Student: The target is molybdopterin-guanine dinucleotide biosynthesis protein B from Paenibacillus, a protein of molybdenum cofactor synthesis, and the sequence I have may be only one domain of it. The binder is a minibinder of 74 residues. These are the two chains before any edit.
Target: MSEKETPVIAFVGHPDSGKTTLASQVTRYFHNRGLEVLSVVEADAEDDAIREKFAIAGAAEVRFVAGSEGPADGAFDPDRRFDVVVADGMIRSGAPKVFVFRTEEQAALLTDALAPVVAAVTKGSFSKDNDAGLPVYYFHELDDLVDELERRFLRGDSSDIV
Starting binder: SALERALEEFEFSLEMMLEDIEENPKLSEAAREKLRKFLAKQRRVVKEAPNLRERRFAIRLGKAEYRSKLRRAQ

Backbone model:
Amino acid sequence: MSEKETPVIAFVGHPDSGKTTLASQVTRYFHNRGLEVLSVVEADAEDDAIREKFAIAGAAEVRFVAGSEGPADGAFDPDRRFDVVVADGMIRSGAPKVFVFRTEEQAALLTDALAPVVAAVTKGSFSKDNDAGLPVYYFHELDDLVDELERRFLRGDSSDIV
Amino acid sequence: SALERALEEFEFSLEMMLEDIEENPKLSEAAREKLRKFLAKQRRVVKEAPNLRERRFAIRLGKAEYRSKLRRAQ
Repeated sequence: MSEKETPVIAFVGHPDSGKTTLASQVTRYFHNRGLEVLSVVEADAEDDAIREKFAIAGAAEVRFVAGSEGPADGAFDPDRRFDVVVADGMIRSGAPKVFVFRTEEQAALLTDALAPVVAAVTKGSFSKDNDAGLPVYYFHELDDLVDELERRFLRGDSSDIV
Repeated sequence: SALERALEEFEFSLEMMLEDIEENPKLSEAAREKLRKFLAKQRRVVKEAPNLRERRFAIRLGKAEYRSKLRRAQ
């Protein structure tokens, strides 16, 4: 059981995309569903405003990491159990990523370097159609996004309950 | 409480929907006004829901109707 790594979901995109706000709101949804959330923020230095944003959202702990290597393993704390890691950044990790954009210019930042990208989030004026079949959500559909992330990454087959 | 948490989540969604309609170039001003009025009504319906089950239902229905109205308005 403890050998299974805590799931990590990373939110990536341009700094002005709203990714940090979105990550904090996903933290809130997970917290409201009874999950213990570790929030990890990729930043050069600690930022009290960002720490407060995640703390108000209900993160059990907030950690800041430098942008070089990311903490791909070791999100698990044997003295304190987390159900999920919500990462703001960590684009170089192997974690599933939610790509966030608000403009065409920001959308162009979606490249193979971000792989694996499992969903995108954008404004309601953007089409959800794309050639890659990537699930796209609007910012107001965060409950649908969280339902899907929980189903895909936080639940095992044996936890299906009618 | 779970009732208050559901409202907080809806308030974020509502803020995003209102921002979307103001920034959407495919909408006429008449369409924006209709959507604003619809969202104001839905906010009241959600806030007045008497329990968690009714509130969650109102939120889900309101979001589904919003998506339909938005698509028809574009």
Which part of the target does the binder sit on?

Tutor: Two patches side by side. One is helical: the target's T21, Q25, R28, Y29 and N32, with L142 and D143 close by. The other is mostly loop: the target's R102, K123, G124 and S125, then F139, H140 and E141, next to strand residue Y138. The binder lays helix 1 across both and adds a few side chains from helix 3. Its E8, E19 and E23 form salt bridges with the target's R28, R102 and K123, while its F12 packs on the target's Q25 and L142.

Student: How solid is all this?

Tutor: It is computed, not measured: a model generates each interface, and its score gives the predicted effect on binding. Each edit is compared with the parent sequence, the best design so far, and is carried forward only if it is predicted to do better.

Student: Start with F12Y, on helix 1. Does it show enhanced affinity over the parent sequence?

Tutor: No, the prediction is greatly diminished affinity, so F12 stays. The binder's F12 packs on the target's Q25 and L142, but with Y12 the model finds no pose it can trust. Perhaps the added hydroxyl is unwelcome beside L142.

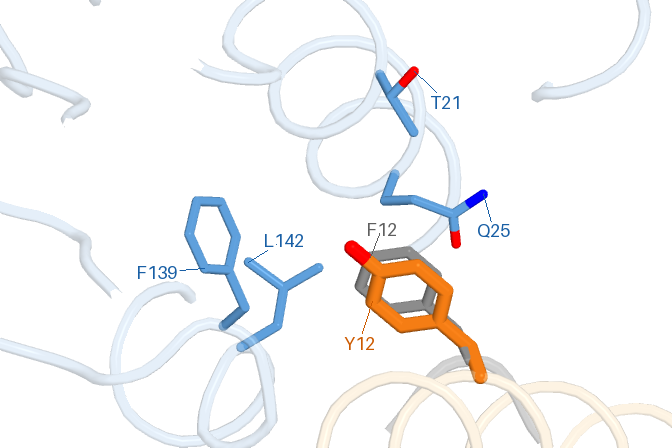
F12Y on the binder, near the target's T21, Q25, F139 and L142, with the old side chain gray, the new one orange and the target blue. Throughout, dashed lines are the polar contacts of just the one model drawn; a bond that most other predictions lack is treated as absent in the text.

Student: Next is E23D, near the end of helix 1. Is binding tightened or loosened?

Tutor: Seemingly neither; the predicted change is too small to matter, and the parent sequence stands. E23 forms a salt bridge with the target's K123, and D23 keeps it. The likely reason is that the negative charge survives, though on a shorter side chain. F12 also picks up packing on the target's T21.

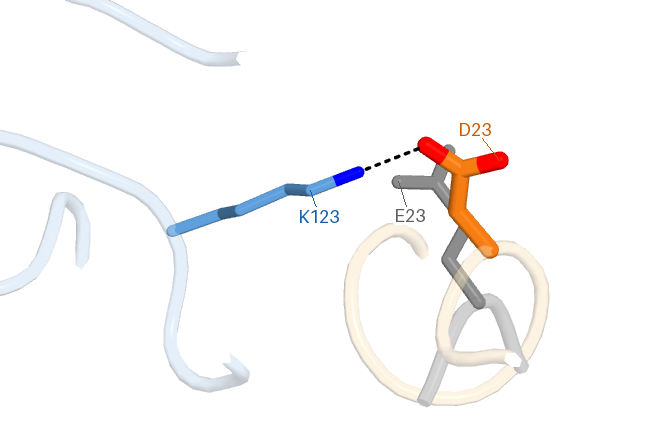
E23D on the binder, with the target's K123.

Student: Then E9Q, also on helix 1. Is it expected to keep, gain or lose binding?

Tutor: It is likely to lose some, a plain drop but not a collapse, so E9 stays. The parent's E9 packs on the target's Y29 and hydrogen-bonds to its N32. Q9 still packs on Y29 but no longer bonds to N32. That lost bond may be the cost of giving up the charge.

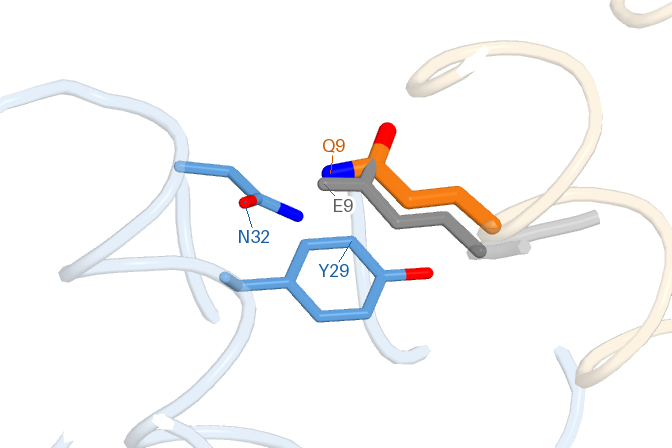
E9Q on the binder, with the target's Y29 and N32.

Student: On helix 3, does K63M render the binder less effective?

Tutor: Yes, far less effective by the prediction, and K63 is kept. K63 does two jobs: a hydrogen bond to the backbone of the target's H140 and a salt bridge with its D143. With M63 no reliable pose emerges. Methionine has no charge to offer D143, which probably explains much of the loss.

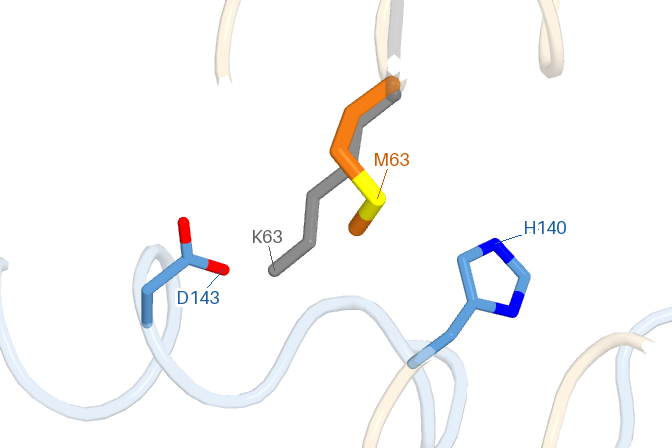
K63M on the binder, laid onto the earlier design's pose, with the target's H140 and D143.

Student: Back to position 12 with F12L. In what direction would that move binding?

Tutor: Downward, and steeply, in the model's estimate; F12 remains. Leucine is greasy like phenylalanine, yet the contacts with the target's Q25 and L142 can't be recovered in any dependable pose. Y12 was aromatic but more polar; L12 is nonpolar but not aromatic. The site may want both qualities together.

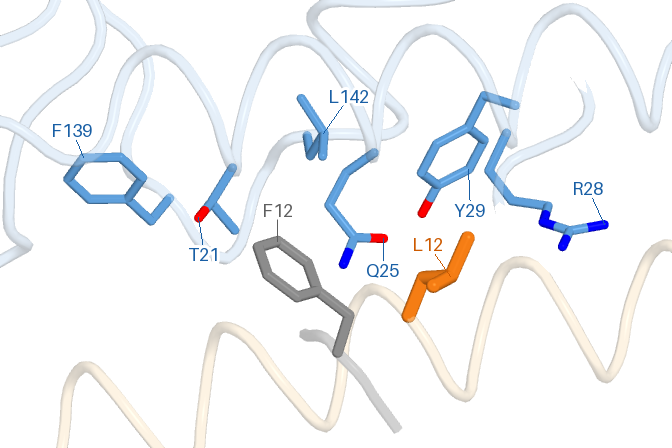
F12L on the binder, with the target's T21, Q25, R28, Y29, F139 and L142.

Student: Now F12L comes with a second helix 1 edit, D20Y. Does the pair enhance affinity?

Tutor: No, affinity is predicted to be much diminished, and neither edit is carried forward. D20 packs on the target's K123 and hydrogen-bonds to the backbone of G124; the pair yields no trustworthy pose. F12L already fares badly alone, so this round can't say what D20Y adds.

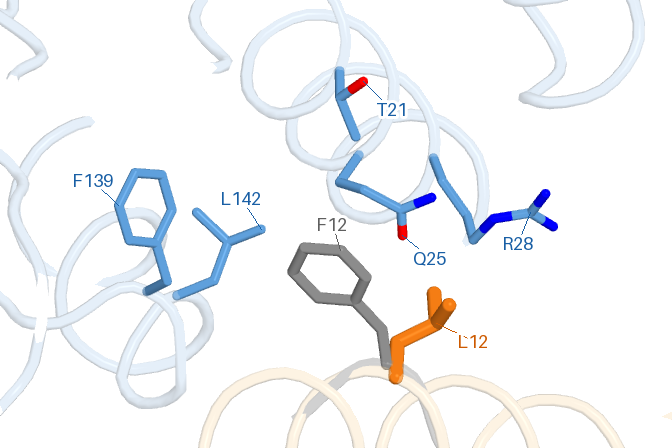
F12L from the F12L and D20Y pair, laid onto the earlier design's pose, with the target's T21, Q25, R28, F139 and L142.

Student: Another helix 1 pair: E9D with M16E. Tightened or loosened?

Tutor: Loosened, and badly, by the look of the prediction; the parent sequence is unchanged. E9 reaches the target's Y29 and N32, and M16 packs on its F139 and H140. The double variant has no settled pose. Putting a charge where M16 meets F139 looks costly, but the shorter D9 could share the blame, and nothing here separates them.

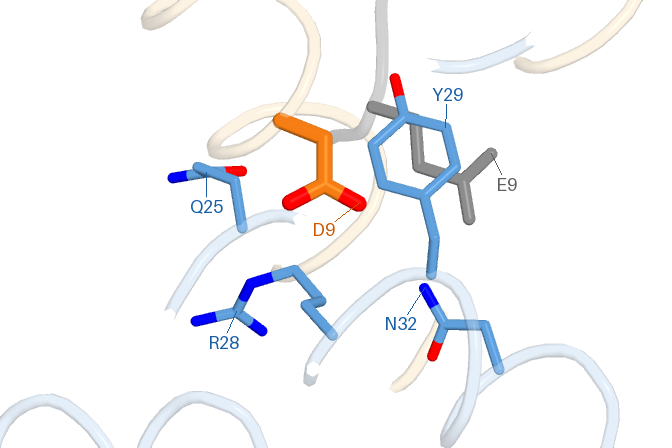
E9D from the E9D and M16E pair, with the target's Q25, R28, Y29 and N32.

Student: R5H on helix 1 and R67L on helix 3 come together next. Would they keep, gain or lose binding?

Tutor: They are likely to gain it, a plain predicted improvement, so both join the parent sequence. H5 packs on the target's N32 just as R5 did. R67 gives up salt bridges with the target's E141 and D144, and L67 packs on its Y138 instead. The binder's K26 also gains a hydrogen bond to the backbone of S125. Greasy packing on Y138 may repay the lost charges, but the two edits can't be credited separately.

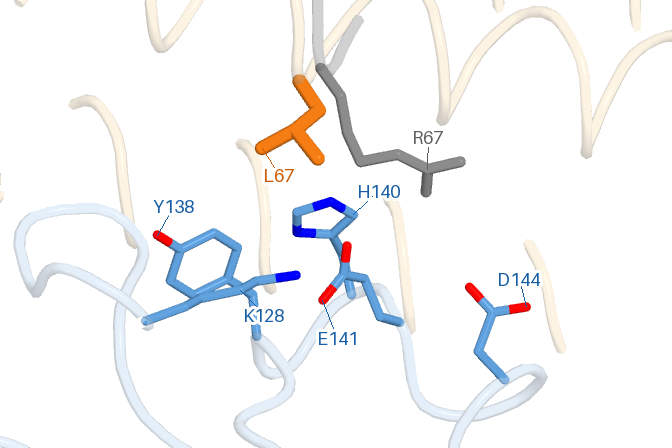
R67L from the R5H and R67L pair, with the target's K128, Y138, H140, E141 and D144.

Student: R56E, on helix 3, reverses a charge. Does it make the new parent sequence less effective?

Tutor: Yes, much less effective, if the prediction holds, so R56 stays. The contacts don't explain it: R56 has no steady contact with the target, and E56 comes without a reliable pose. The trouble might lie within the binder itself, but that is only a guess.

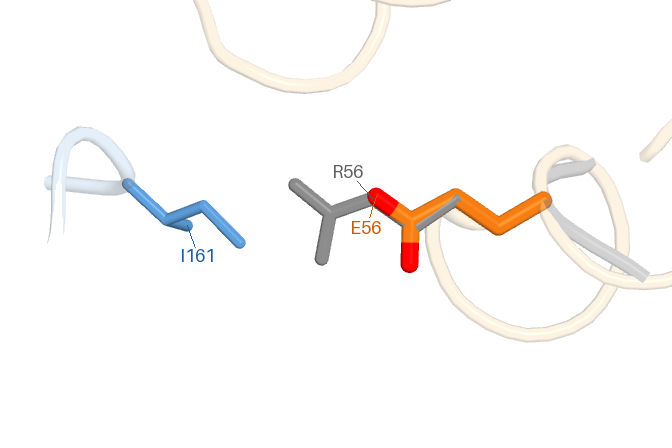
R56E on the binder, laid onto the earlier design's pose, with the target's I161.

Student: N24L is in the loop after helix 1. Which way does it push binding?

Tutor: Sharply downward, as modelled, and N24 is retained. L24 does touch the target, packing on G124 as well as the S125 that N24 already met. But the whole pose shifts. H5 leaves the target's N32 for I56, E8 loses its salt bridge with R28, and E9 trades its packing on Y29 for a salt bridge with R28. The local gain seems to come at the expense of the helical patch.

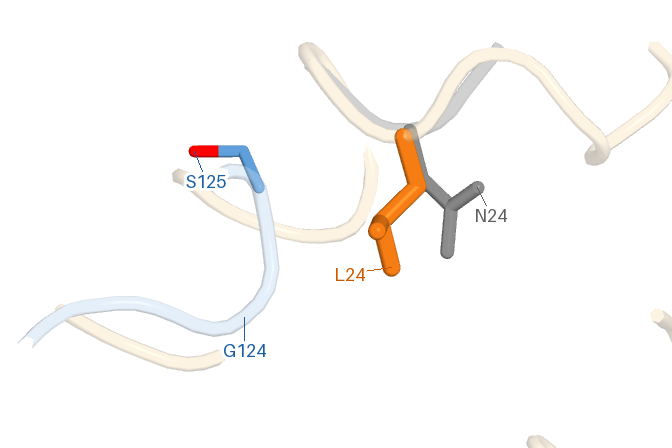
N24L on the binder, with the old binder laid onto the new pose, and the target's G124 and S125.

Student: E23 returns, this time as E23K. Enhanced affinity or not?

Tutor: Not enhanced; a large drop is predicted, and E23 stays. In the current parent sequence, E23 forms salt bridges with both R102 and K123 of the target. K23 would set a positive charge against two others, and no credible pose results. Repulsion is the natural inference, and it fits the earlier round, where D23 kept the charge and held its ground.

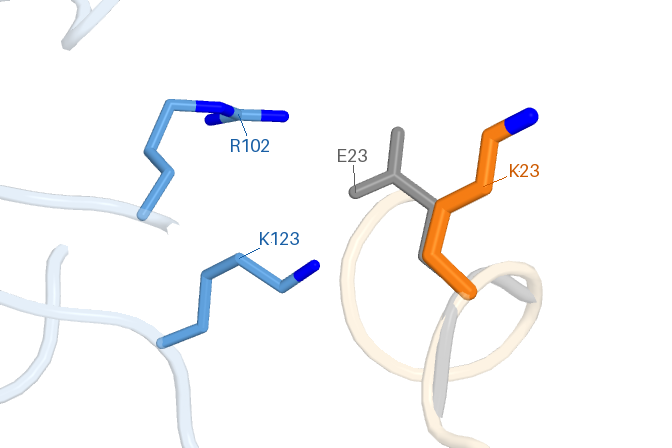
E23K on the binder, laid onto the earlier design's pose, with the target's R102 and K123.

Student: A2R, near the start of helix 1: tightened or loosened?

Tutor: Tightened, by the model's reckoning, and plainly enough that R2 is carried forward. Yet neither A2 nor R2 makes a steady contact with the target, so the contacts give no reason for the gain.

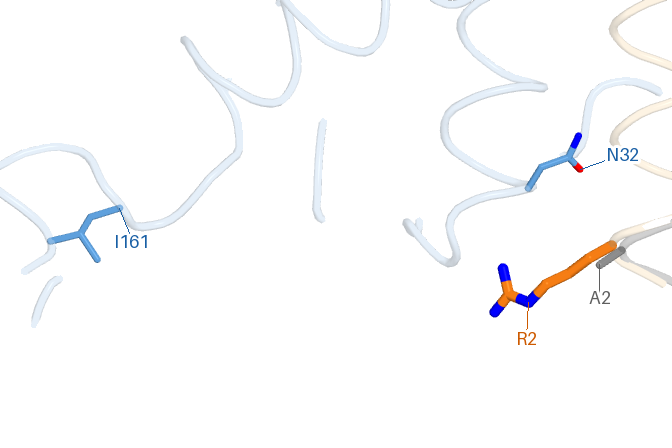
A2R on the binder, with the target's N32 and I161.

Student: Then a pair, K26H in the loop and L70Q on helix 3. What happens to binding?

Tutor: It is likely to be lost, and by a wide margin, so K26 and L70 both stay. K26 hydrogen-bonds to the backbone of the target's S125, and L70 packs on its G124. With both changed, the model offers no firm pose. Q70 is more polar than leucine and may pack less well, but the edits were never split, so the fault can't be assigned.

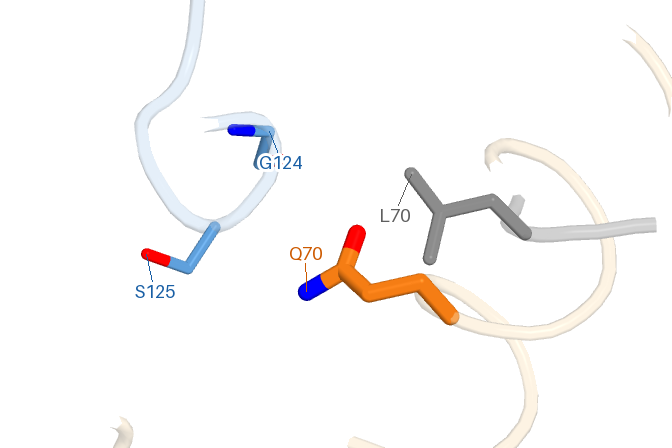
L70Q from the K26H and L70Q pair, with the target's G124 and S125.

Student: S13M swaps a small polar residue on helix 1 for a larger, greasy one. Does that weaken the binder?

Tutor: No, it is predicted to be about equally effective, which isn't enough to replace S13. S13 packs on the target's H140 and hydrogen-bonds to its backbone; M13 keeps only the packing. Elsewhere, K63 gains a salt bridge with the target's D144, while F12, D20 and K26 lose contacts with T21, K123 and S125. These changes may roughly cancel.

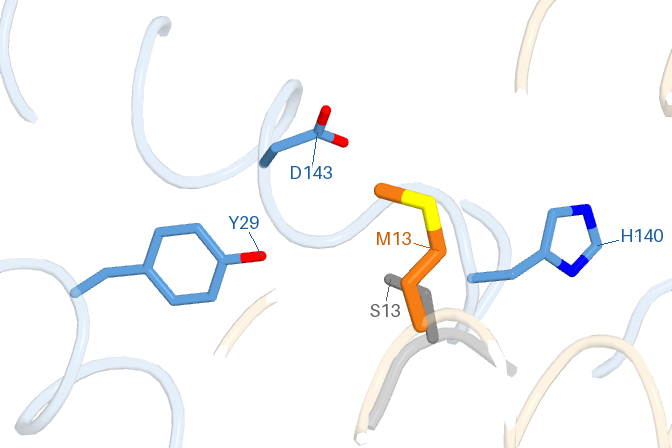
S13M on the binder, with the target's Y29, H140 and D143.

Student: D20Y now comes alone. In what direction does it move binding?

Tutor: Far downward in the prediction, so D20 is kept. Y20 finds new partners in the target's S125, Y138 and H140, but gives up K123 and the hydrogen bond to the backbone of G124. S13 loses its contacts with H140, and E19 switches its salt bridge from R102 to K123. An acid probably suits this spot beside K123 better than a bulky aromatic.

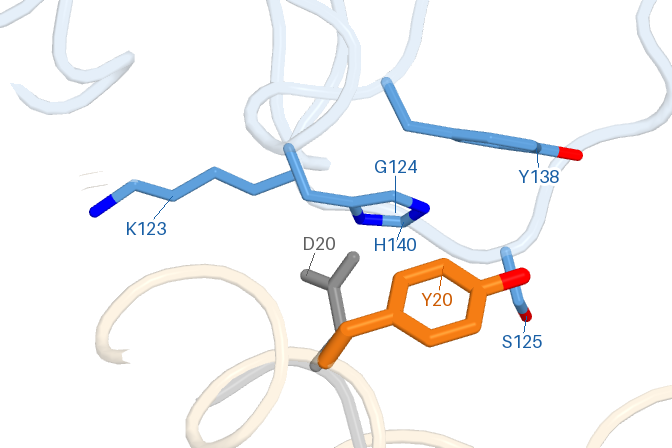
D20Y on the binder, with the target's K123, G124, S125, Y138 and H140.

Student: L67E puts a charge back on helix 3, negative this time. Does it improve on the parent sequence?

Tutor: No, predicted affinity is plainly diminished, and L67 stays. L67 packs on the target's Y138 and H140. E67 hydrogen-bonds to H140 but sits close to the target's E141, and like charges repel, which is a fair reason for the loss. Contacts from F12, K26 and L70 to T21, S125 and G124 also disappear.

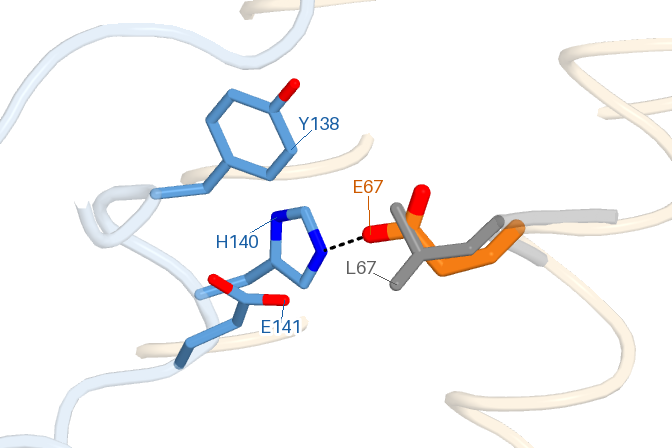
L67E on the binder, with the target's Y138, H140 and E141.

Student: K34E, on helix 2, also reverses a charge. Tighter or looser?

Tutor: Tighter, the model suggests, by a plain margin, and E34 enters the parent sequence. Neither K34 nor E34 steadily touches the target, so the interface doesn't show why.

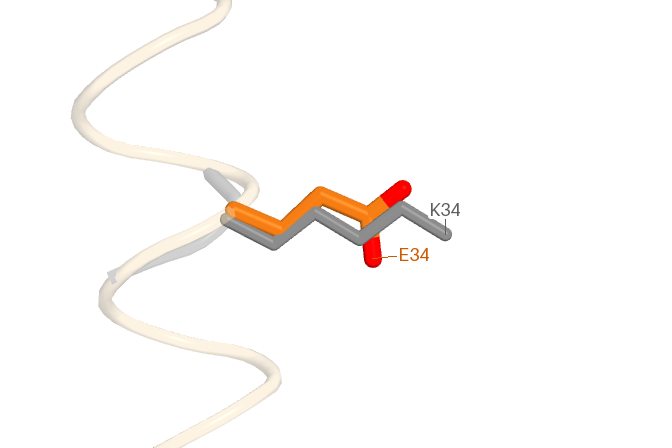
K34E on the binder, with no target residue close enough to be drawn.

Student: And F12V, a smaller greasy residue at position 12. Does binding hold?

Tutor: It is likely to be lost, with a large predicted drop, so F12 stays. F12 now packs on the target's T21, Q25 and L142; V12 keeps no steady contact, and E8 loses its salt bridge with R28. Valine is probably too small to fill the space.

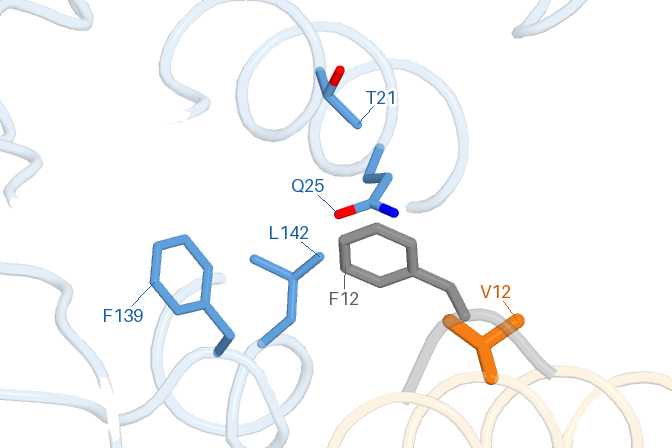
F12V on the binder, with the target's T21, Q25, F139 and L142.

Student: So which sequence ends up as the overall best?

Tutor: The one carrying R5H, R67L, A2R and K34E, predicted to be far better than the start.
Final binder: SRLEHALEEFEFSLEMMLEDIEENPKLSEAAREELRKFLAKQRRVVKEAPNLRERRFAIRLGKAEYLSKLRRAQ

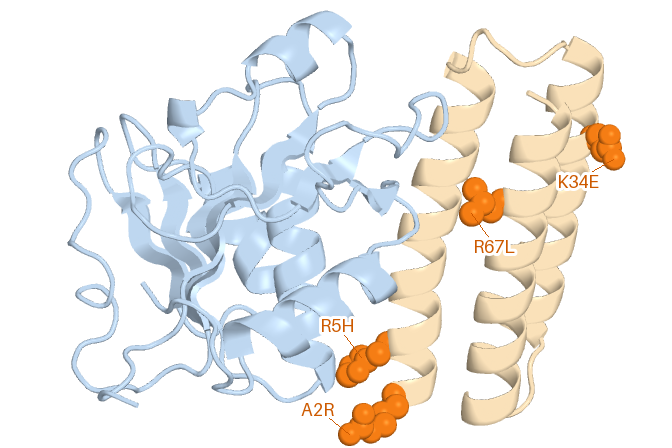
The whole final complex, with the target pale blue, the binder pale orange and the side chains that differ from the start as orange spheres.

Student: What does this target want from a binder, then?

Tutor: The predictions favor a phenylalanine at position 12, against the target's T21, Q25 and L142; tyrosine, leucine and valine all fare far worse. They favor acids facing the target's basic residues. At position 23, glutamate or aspartate serves and lysine doesn't. At position 20, aspartate is favored over tyrosine, and at position 9, glutamate over glutamine.

On helix 3, they favor a lysine at 63, for the target's D143 and the backbone of H140. At 67, leucine against Y138 is favored over glutamate, which sits too near E141; its edge over arginine is less sure, since that edit came with R5H. Position 13 is more forgiving, as serine and methionine come out about even.

Student: And what should be avoided?

Tutor: Positive charge at 23, negative charge at 67, and a greasy leucine at 24, which shifts the pose. Changes at M16, K26 and L70 are doubtful too, though they were only tried in pairs. Finally, positions 2, 34 and 56 matter to the predictions without steadily touching the target, so contacts alone don't tell the whole story.